The target was an Rsd/AlgQ family anti-sigma factor from a Gammaproteobacteria bacterium. Its site was a helical surface of mixed aromatic, aliphatic and polar side chains, several of them acidic, and the binder was a 91-residue minibinder. All structures and changes in binding were computed, and none was checked by experiment.

Target sequence: MNDDYQYRISNWLGLRQKLLVKIVEIDKITTENLNTTSSQEKINSFCQYLIDYISSGHFEIYHRLMETLENQSPLALDKINRILNSIQDSTDIAVEFNDQYDMHNSKEIDALFRQRLSDLTESLAERFEMEDLLFDHCTNHYGQSLTA

Starting binder sequence: MSEEAEEMLEEFRDMLREIVDEGIAENRDDLDEEDEEYLRSLIRYALRLFRHYLERNPGAISLEELKRIKPFETFAFRNGVRSFVEAVKAR

In the starting model, binder residues Phe12, Leu49, Phe50, Tyr53, Ile69 and Glu73, drawn from three helices, surrounded target Phe59. Binder Arg48, Arg56 and Arg68 formed salt bridges with target Asp99, Asp52 and Glu67, respectively. Each mutant was made from, and compared with, the best binder so far, termed the incumbent.

F50Q was predicted to be severely damaging. Phe50, on binder helix 2, had rested against target Phe59, whereas the glutamine could not be placed reliably. A polar amide was probably a poor substitute for a ring beside this hydrophobic side chain.

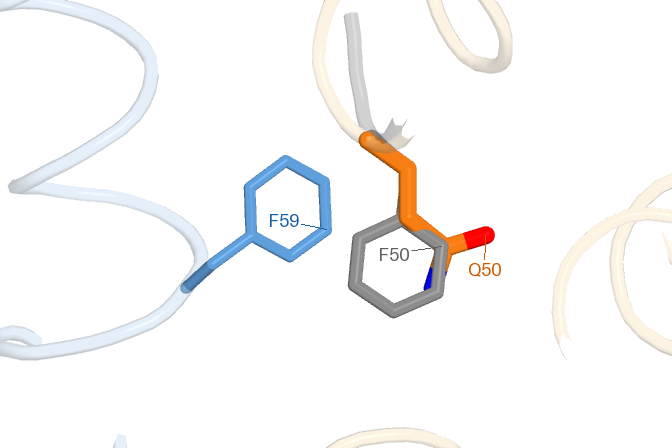
F50Q beside target Phe59, with the old side chain in gray, the new one in orange and the target residue in blue. Only one of the repeated predictions is pictured each time, with dashes for its possible hydrogen bonds; the description keeps to bonds found in a majority of the models.

Y53K with R56E was expected to reduce affinity sharply. On binder helix 2, Lys53 formed a salt bridge with target Glu60 but gave up the tyrosine's packing against target Ser55 and Ser56. Binder Glu56 lost the bridge to target Asp52 and brought negative charge near target Glu60. The binder also shifted, and its Phe12 left target Phe59. Charge repulsion and reduced packing may both have contributed.

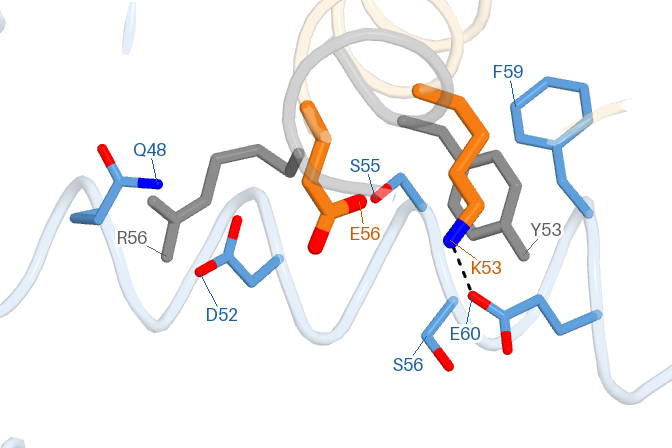
Y53K and R56E with target Asp52, Ser55, Ser56, Phe59 and Glu60.

Y45S was predicted to boost binding, and this mutant became the incumbent. On binder helix 2, the tyrosine had only grazed target Asp99, and the serine was similarly peripheral to target Val95. Elsewhere, binder Asn79 gained a hydrogen bond to target Asn85, while binder Arg56 lost its packing with target Gln48. The local contacts offered no clear explanation.

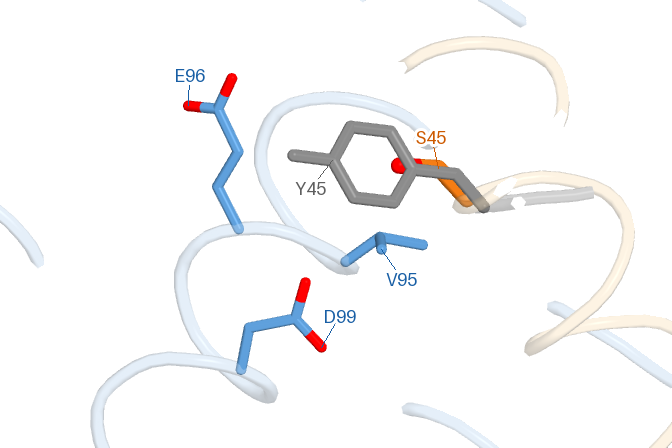
Y45S with target Val95, Glu96 and Asp99.

Combining F12Q and N79T was predicted to diminish binding greatly. Gln12, on binder helix 1, did not maintain the contact with target Phe59, and Thr79, on helix 3, lacked the asparagine's hydrogen bond to target Asn85. Polar links from binder Glu65, Arg68 and Glu73 to target His63, Glu67 and His58 also disappeared, suggesting a wider disturbance along helix 3.

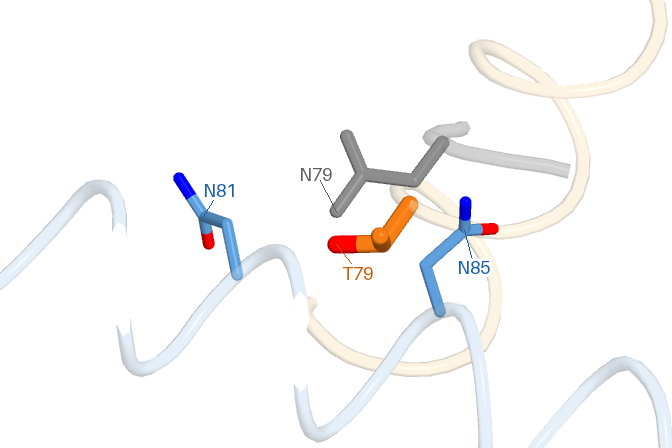
N79T with target Asn81 and Asn85.

The mutant carrying F50A and Y53F was expected to have much lower affinity. Both helix 2 positions kept their target partners: Phe59 for Ala50, and Ser55, Ser56, Phe59 and Glu60 for Phe53. Binder Glu73, however, no longer lay against target Phe59. Alanine presumably covered less of that ring than phenylalanine had, although the effects of the two mutations could not be separated.

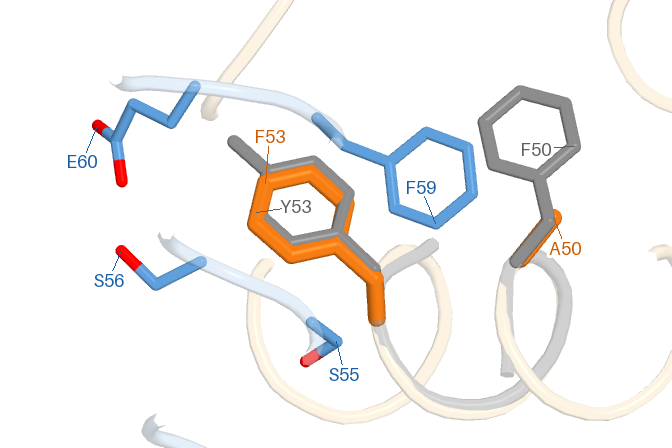
F50A and Y53F with target Ser55, Ser56, Phe59 and Glu60.

For Y53E, the prediction was a large reduction in affinity. The glutamate hydrogen-bonded to target Ser55 but lost the ring's contact with target Ser56 and sat close to the like charge of target Glu60. Binder Arg56 switched its salt bridge from target Asp52 to Glu60. The new polar contacts apparently could not compensate for replacing a broad ring with an acid.

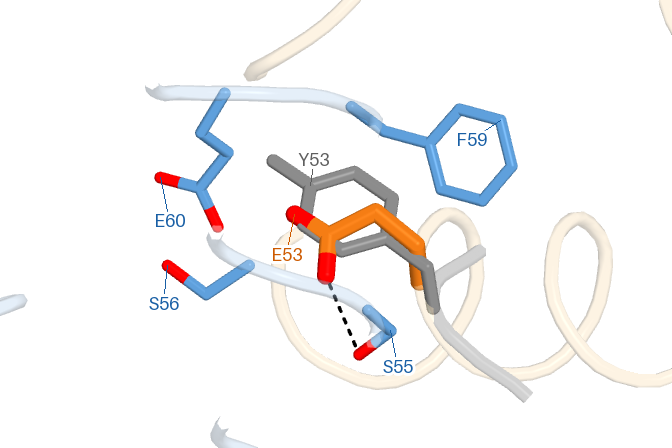
Y53E with target Ser55, Ser56, Phe59 and Glu60.

E73P and A76Y, both on binder helix 3, were together predicted to be highly damaging. Where alanine had only brushed target Gln88, Tyr76 lay against target His58, Tyr62, Leu84 and Gln88. Pro73 lost the glutamate's hydrogen bond to target His58, and binder Ile69 and Phe75 parted from target Phe59 and Asn81, respectively. Proline may have distorted the helix, or the bulky tyrosine may have displaced it.

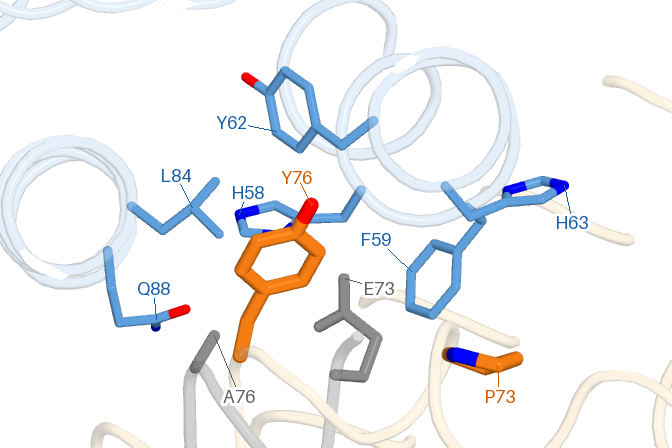
E73P and A76Y with target His58, Phe59, Tyr62, Leu84 and Gln88.

R68V was expected to reduce affinity substantially. Arg68, on binder helix 3, had paired with target Glu67, whereas the short, neutral valine settled against target His63. Binder Glu65 also lost its hydrogen bond to that histidine, and binder Ile69 left target Phe59. A small nonpolar contact seemed an inadequate replacement for the salt bridge.

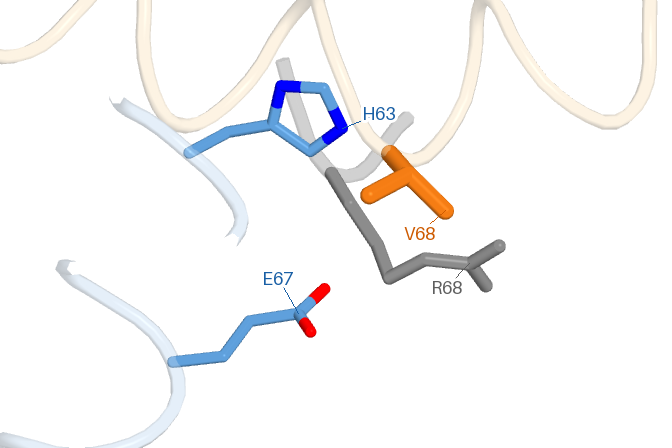
R68V with target His63 and Glu67.

N57F with A60R was predicted to be advantageous, and both mutations joined Y45S in the incumbent. In the binder loop after helix 2, Asn57 had lacked a stable partner and Ala60 had scarcely reached target Arg8. Phe57 now lay against target Asp52, while Arg60 formed a salt bridge with target Glu60 and a backbone hydrogen bond to target Arg8. Drawing the loop into the interface plausibly explained the gain, though neither mutation was tested alone.

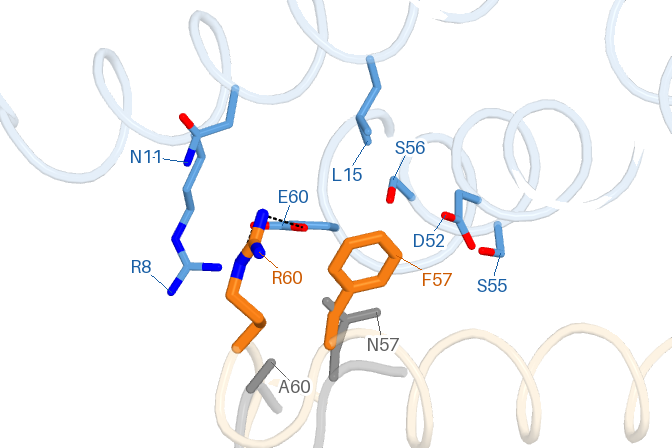
N57F and A60R with target Arg8, Asp52, Ser56 and Glu60.

R56H paired with F57Q was predicted to diminish binding strongly. Binder His56, shorter than arginine and usually neutral, only skimmed target Asp52, without the salt bridge or the packing against target Gln48. Gln57 in the binder loop made no lasting contact. Both mutations thus loosened the hold around target Asp52, a likely source of the penalty.

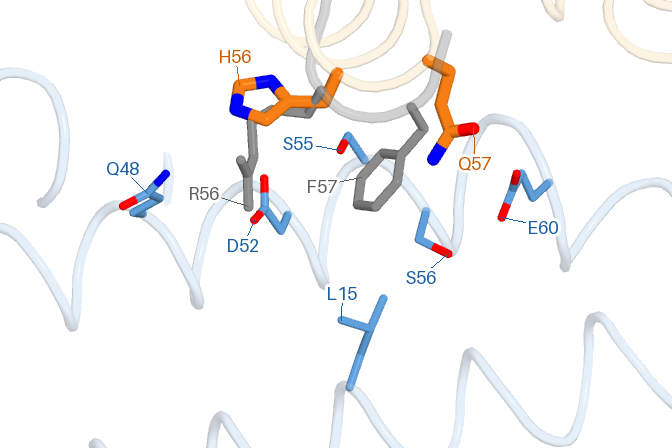
R56H and F57Q with target Gln48, Asp52, Ser55 and Ser56.

L42Q and E73L were jointly expected to enhance affinity, and both were carried forward. On binder helix 2, Gln42 lightly touched target Gln88 and Asp92, where leucine had made no consistent contact. On helix 3, Leu73 lost the hydrogen bond to target His58 and kept only glancing contact with it and Phe59. Binder Asn79 gained packing with target Asn81 and a hydrogen bond to its backbone, while binder Ile69 left target Phe59. The benefit may have been indirect, since the mutated residues' own contacts did not explain it.

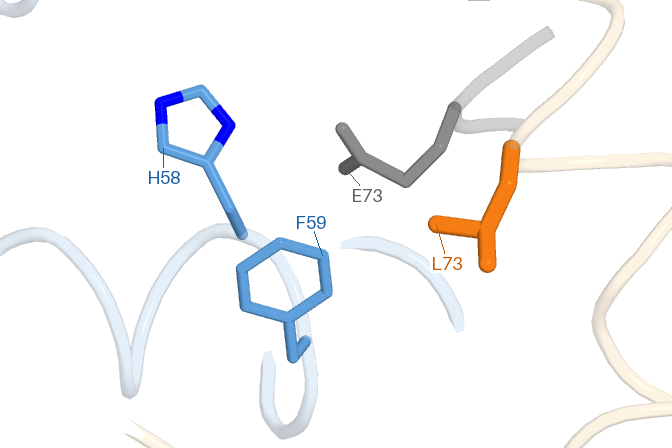
E73L with target His58 and Phe59.

Introducing R56L with I69G was predicted to be very damaging. Binder Leu56 still touched target Asp52 but could not pair with its charge. On helix 3, Gly69 lost the isoleucine's contact with target His63, and neighbouring Arg68 lost its bridge to target Glu67. The missing charge pairs and glycine's tendency to destabilize helices were both plausible causes.

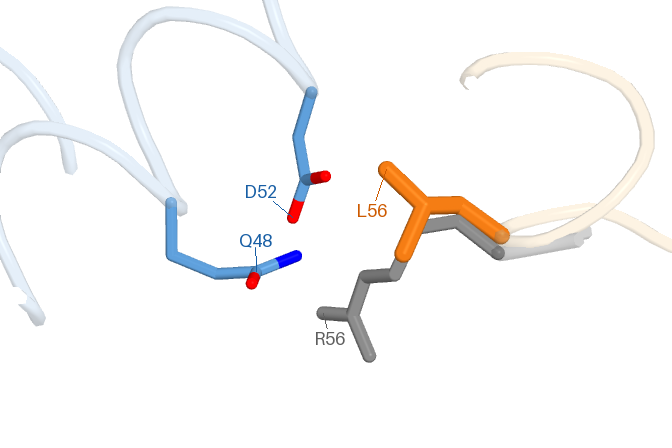
R56L with target Gln48 and Asp52.

With A46S and F50V, both on binder helix 2, affinity was expected to fall steeply. Ser46 lost the alanine's faint contact with target Phe59. Val50 still reached that ring, but binder Phe12 no longer did. As with the earlier replacements of Phe50, the result suggested that this position needed a large hydrophobic side chain, although the serine may have added to the cost.

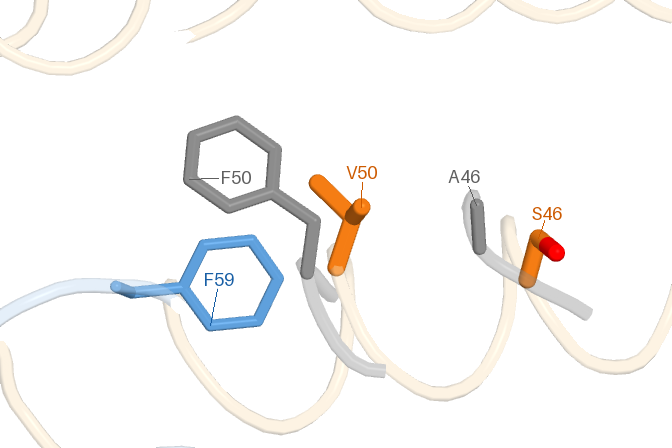
A46S and F50V with target Phe59.

R56L combined with F72I was predicted to diminish binding markedly. Leucine again removed the salt bridge to target Asp52. On binder helix 3, Ile72 kept the phenylalanine's contacts with target His63 and Met66 but not Tyr62. An aromatic ring probably spanned this patch better, but its contribution could not be separated from that of binder Arg56.

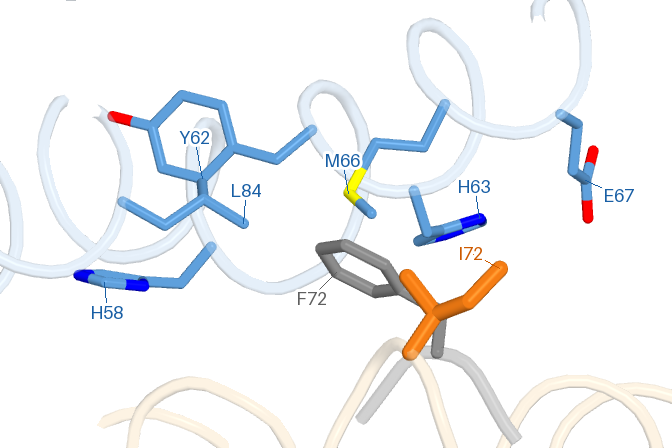
F72I with target Tyr62, His63, Met66 and Leu84.

The F57H and R60K pair was expected to reduce affinity. In the binder loop, His57 exchanged packing against target Asp52 for a hydrogen bond, and Lys60 kept the bridge to target Glu60 but no longer lay against target Arg8. Binder His52 lost its own hydrogen bond to target Asp52, and binder Arg56 lost packing with target Gln48 and Asp52. The new bond seemed to come at the expense of existing contacts.

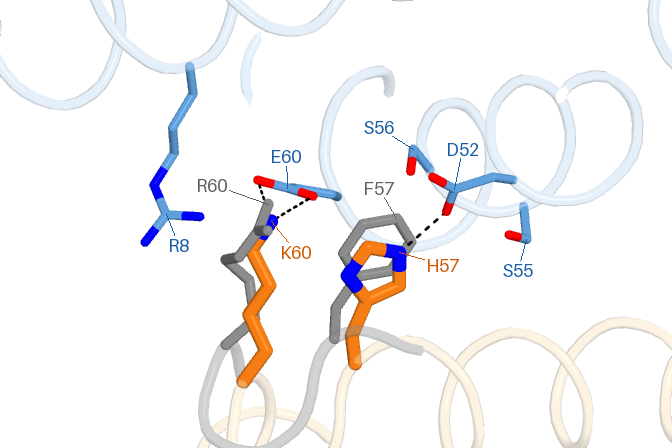
F57H and R60K with target Arg8, Asp52 and Glu60.

H52T with R60Q was predicted to be strongly damaging. Thr52, on binder helix 2, stayed against target Ile51 but lacked the histidine's hydrogen bond to target Asp52. Binder Gln60 hydrogen-bonded to target Arg8 and removed the like charge beside it, yet surrendered the bridge to target Glu60. Binder Asn79 also lost its hydrogen bonds to target Asn81 and Asn85. Together, these losses apparently outweighed the gains.

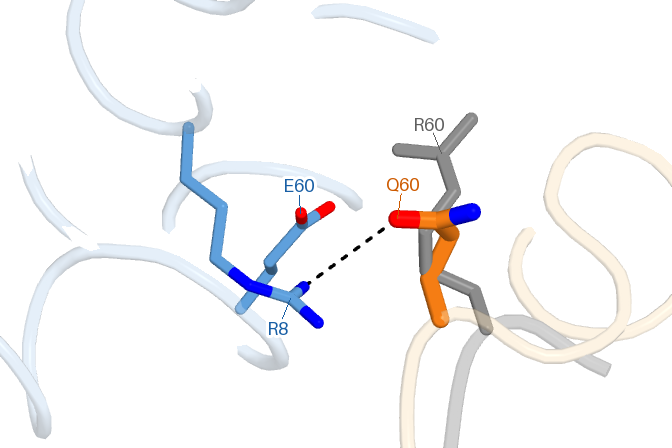
R60Q with target Arg8 and Glu60.

F12V with R60W was predicted to be tolerated, with little change in binding, and the incumbent was retained. Binder Val12 fell short of target Phe59. Binder Trp60 replaced the salt bridge with packing against target Asn11 and Glu60 and a backbone hydrogen bond to target Arg8, while binder Phe72 gained contact with target Leu84. Either the lost interactions mattered little or the new ones offset them.

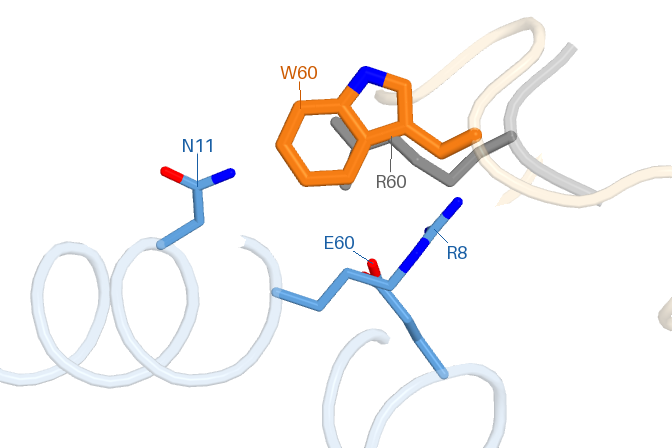
R60W with target Arg8, Asn11 and Glu60.

Together, F12E and Y53F were expected to reduce affinity greatly. Binder Glu12 had only marginal contact with target Phe59. Binder Phe53 preserved the tyrosine's packing but, lacking a hydroxyl, lost the hydrogen bond that this incumbent made to target Glu60. That loss, a charge beside the hydrophobic cluster, or both could have been responsible.

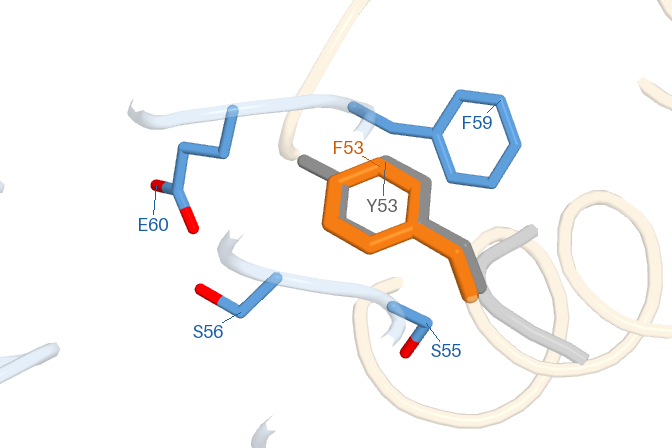
Y53F with target Ser55, Ser56, Phe59 and Glu60.

A46L was predicted to diminish binding. The alanine on binder helix 2 had just reached target Phe59, and the larger leucine still only grazed target His58 and Phe59. Crowding within the binder was possible, but the contacts did not reveal a cause.

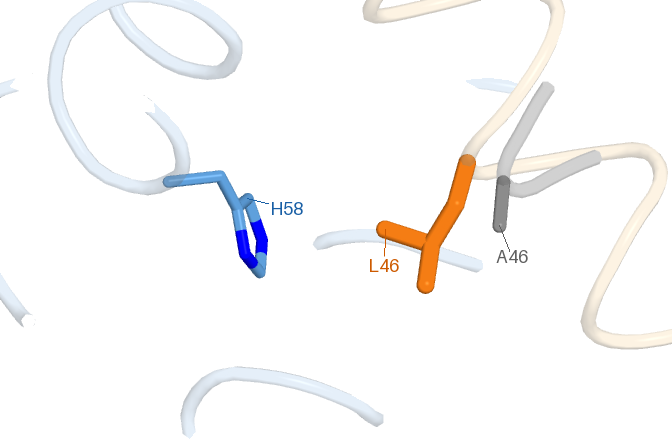
A46L with target His58.

The best design overall carried L42Q, Y45S, N57F, A60R and E73L. It was predicted to bind far better than the starting binder, and its interface was modelled with confidence.

Final binder sequence: MSEEAEEMLEEFRDMLREIVDEGIAENRDDLDEEDEEYLRSQIRSALRLFRHYLERFPGRISLEELKRIKPFLTFAFRNGVRSFVEAVKAR

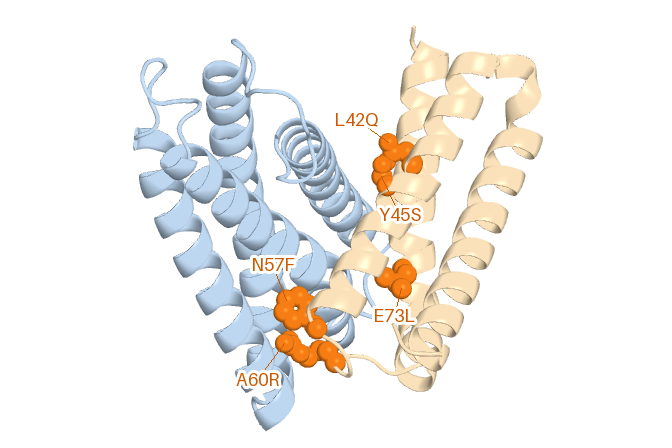
The final complex, with the target in pale blue, the binder in pale orange and the side chains that differ from the start as orange spheres.

Overall, the predictions favored a binder that enclosed target Phe59 with large hydrophobic side chains, supplied by Leu49, Phe50 and Tyr53, with the tyrosine also covering target Ser55 and Ser56 and hydrogen-bonding to target Glu60. Binder Phe12 belonged to this cluster, although valine was tolerated there alongside R60W. Around this centre, they favored arginines at binder positions 56 and 68, opposite target Asp52 and Glu67, and a hydrogen bond from binder His52 to target Asp52. Binder Arg48 paired with target Asp99 but, like Leu49, was never varied.

In the binder loop, the favored combination was phenylalanine at 57 with a large side chain at 60, either arginine or, in one double mutant, tryptophan. On helix 3, nonpolar Ile69 and Phe72 together covered target Tyr62, His63 and Met66, Phe75 met target Leu84, and Asn79 hydrogen-bonded to target Asn81 and Asn85. Binder Ser45, and Gln42 together with Leu73, were preferred despite little direct contact.

With the caveat that most mutations were tested in pairs, the predictions disfavored smaller or polar residues at binder position 50, any tested replacement of Tyr53, loss of positive charge at 56 or 68, and added bulk at 46. They also went against mutants that placed an acid near target Glu60 or introduced proline or glycine into binder helix 3.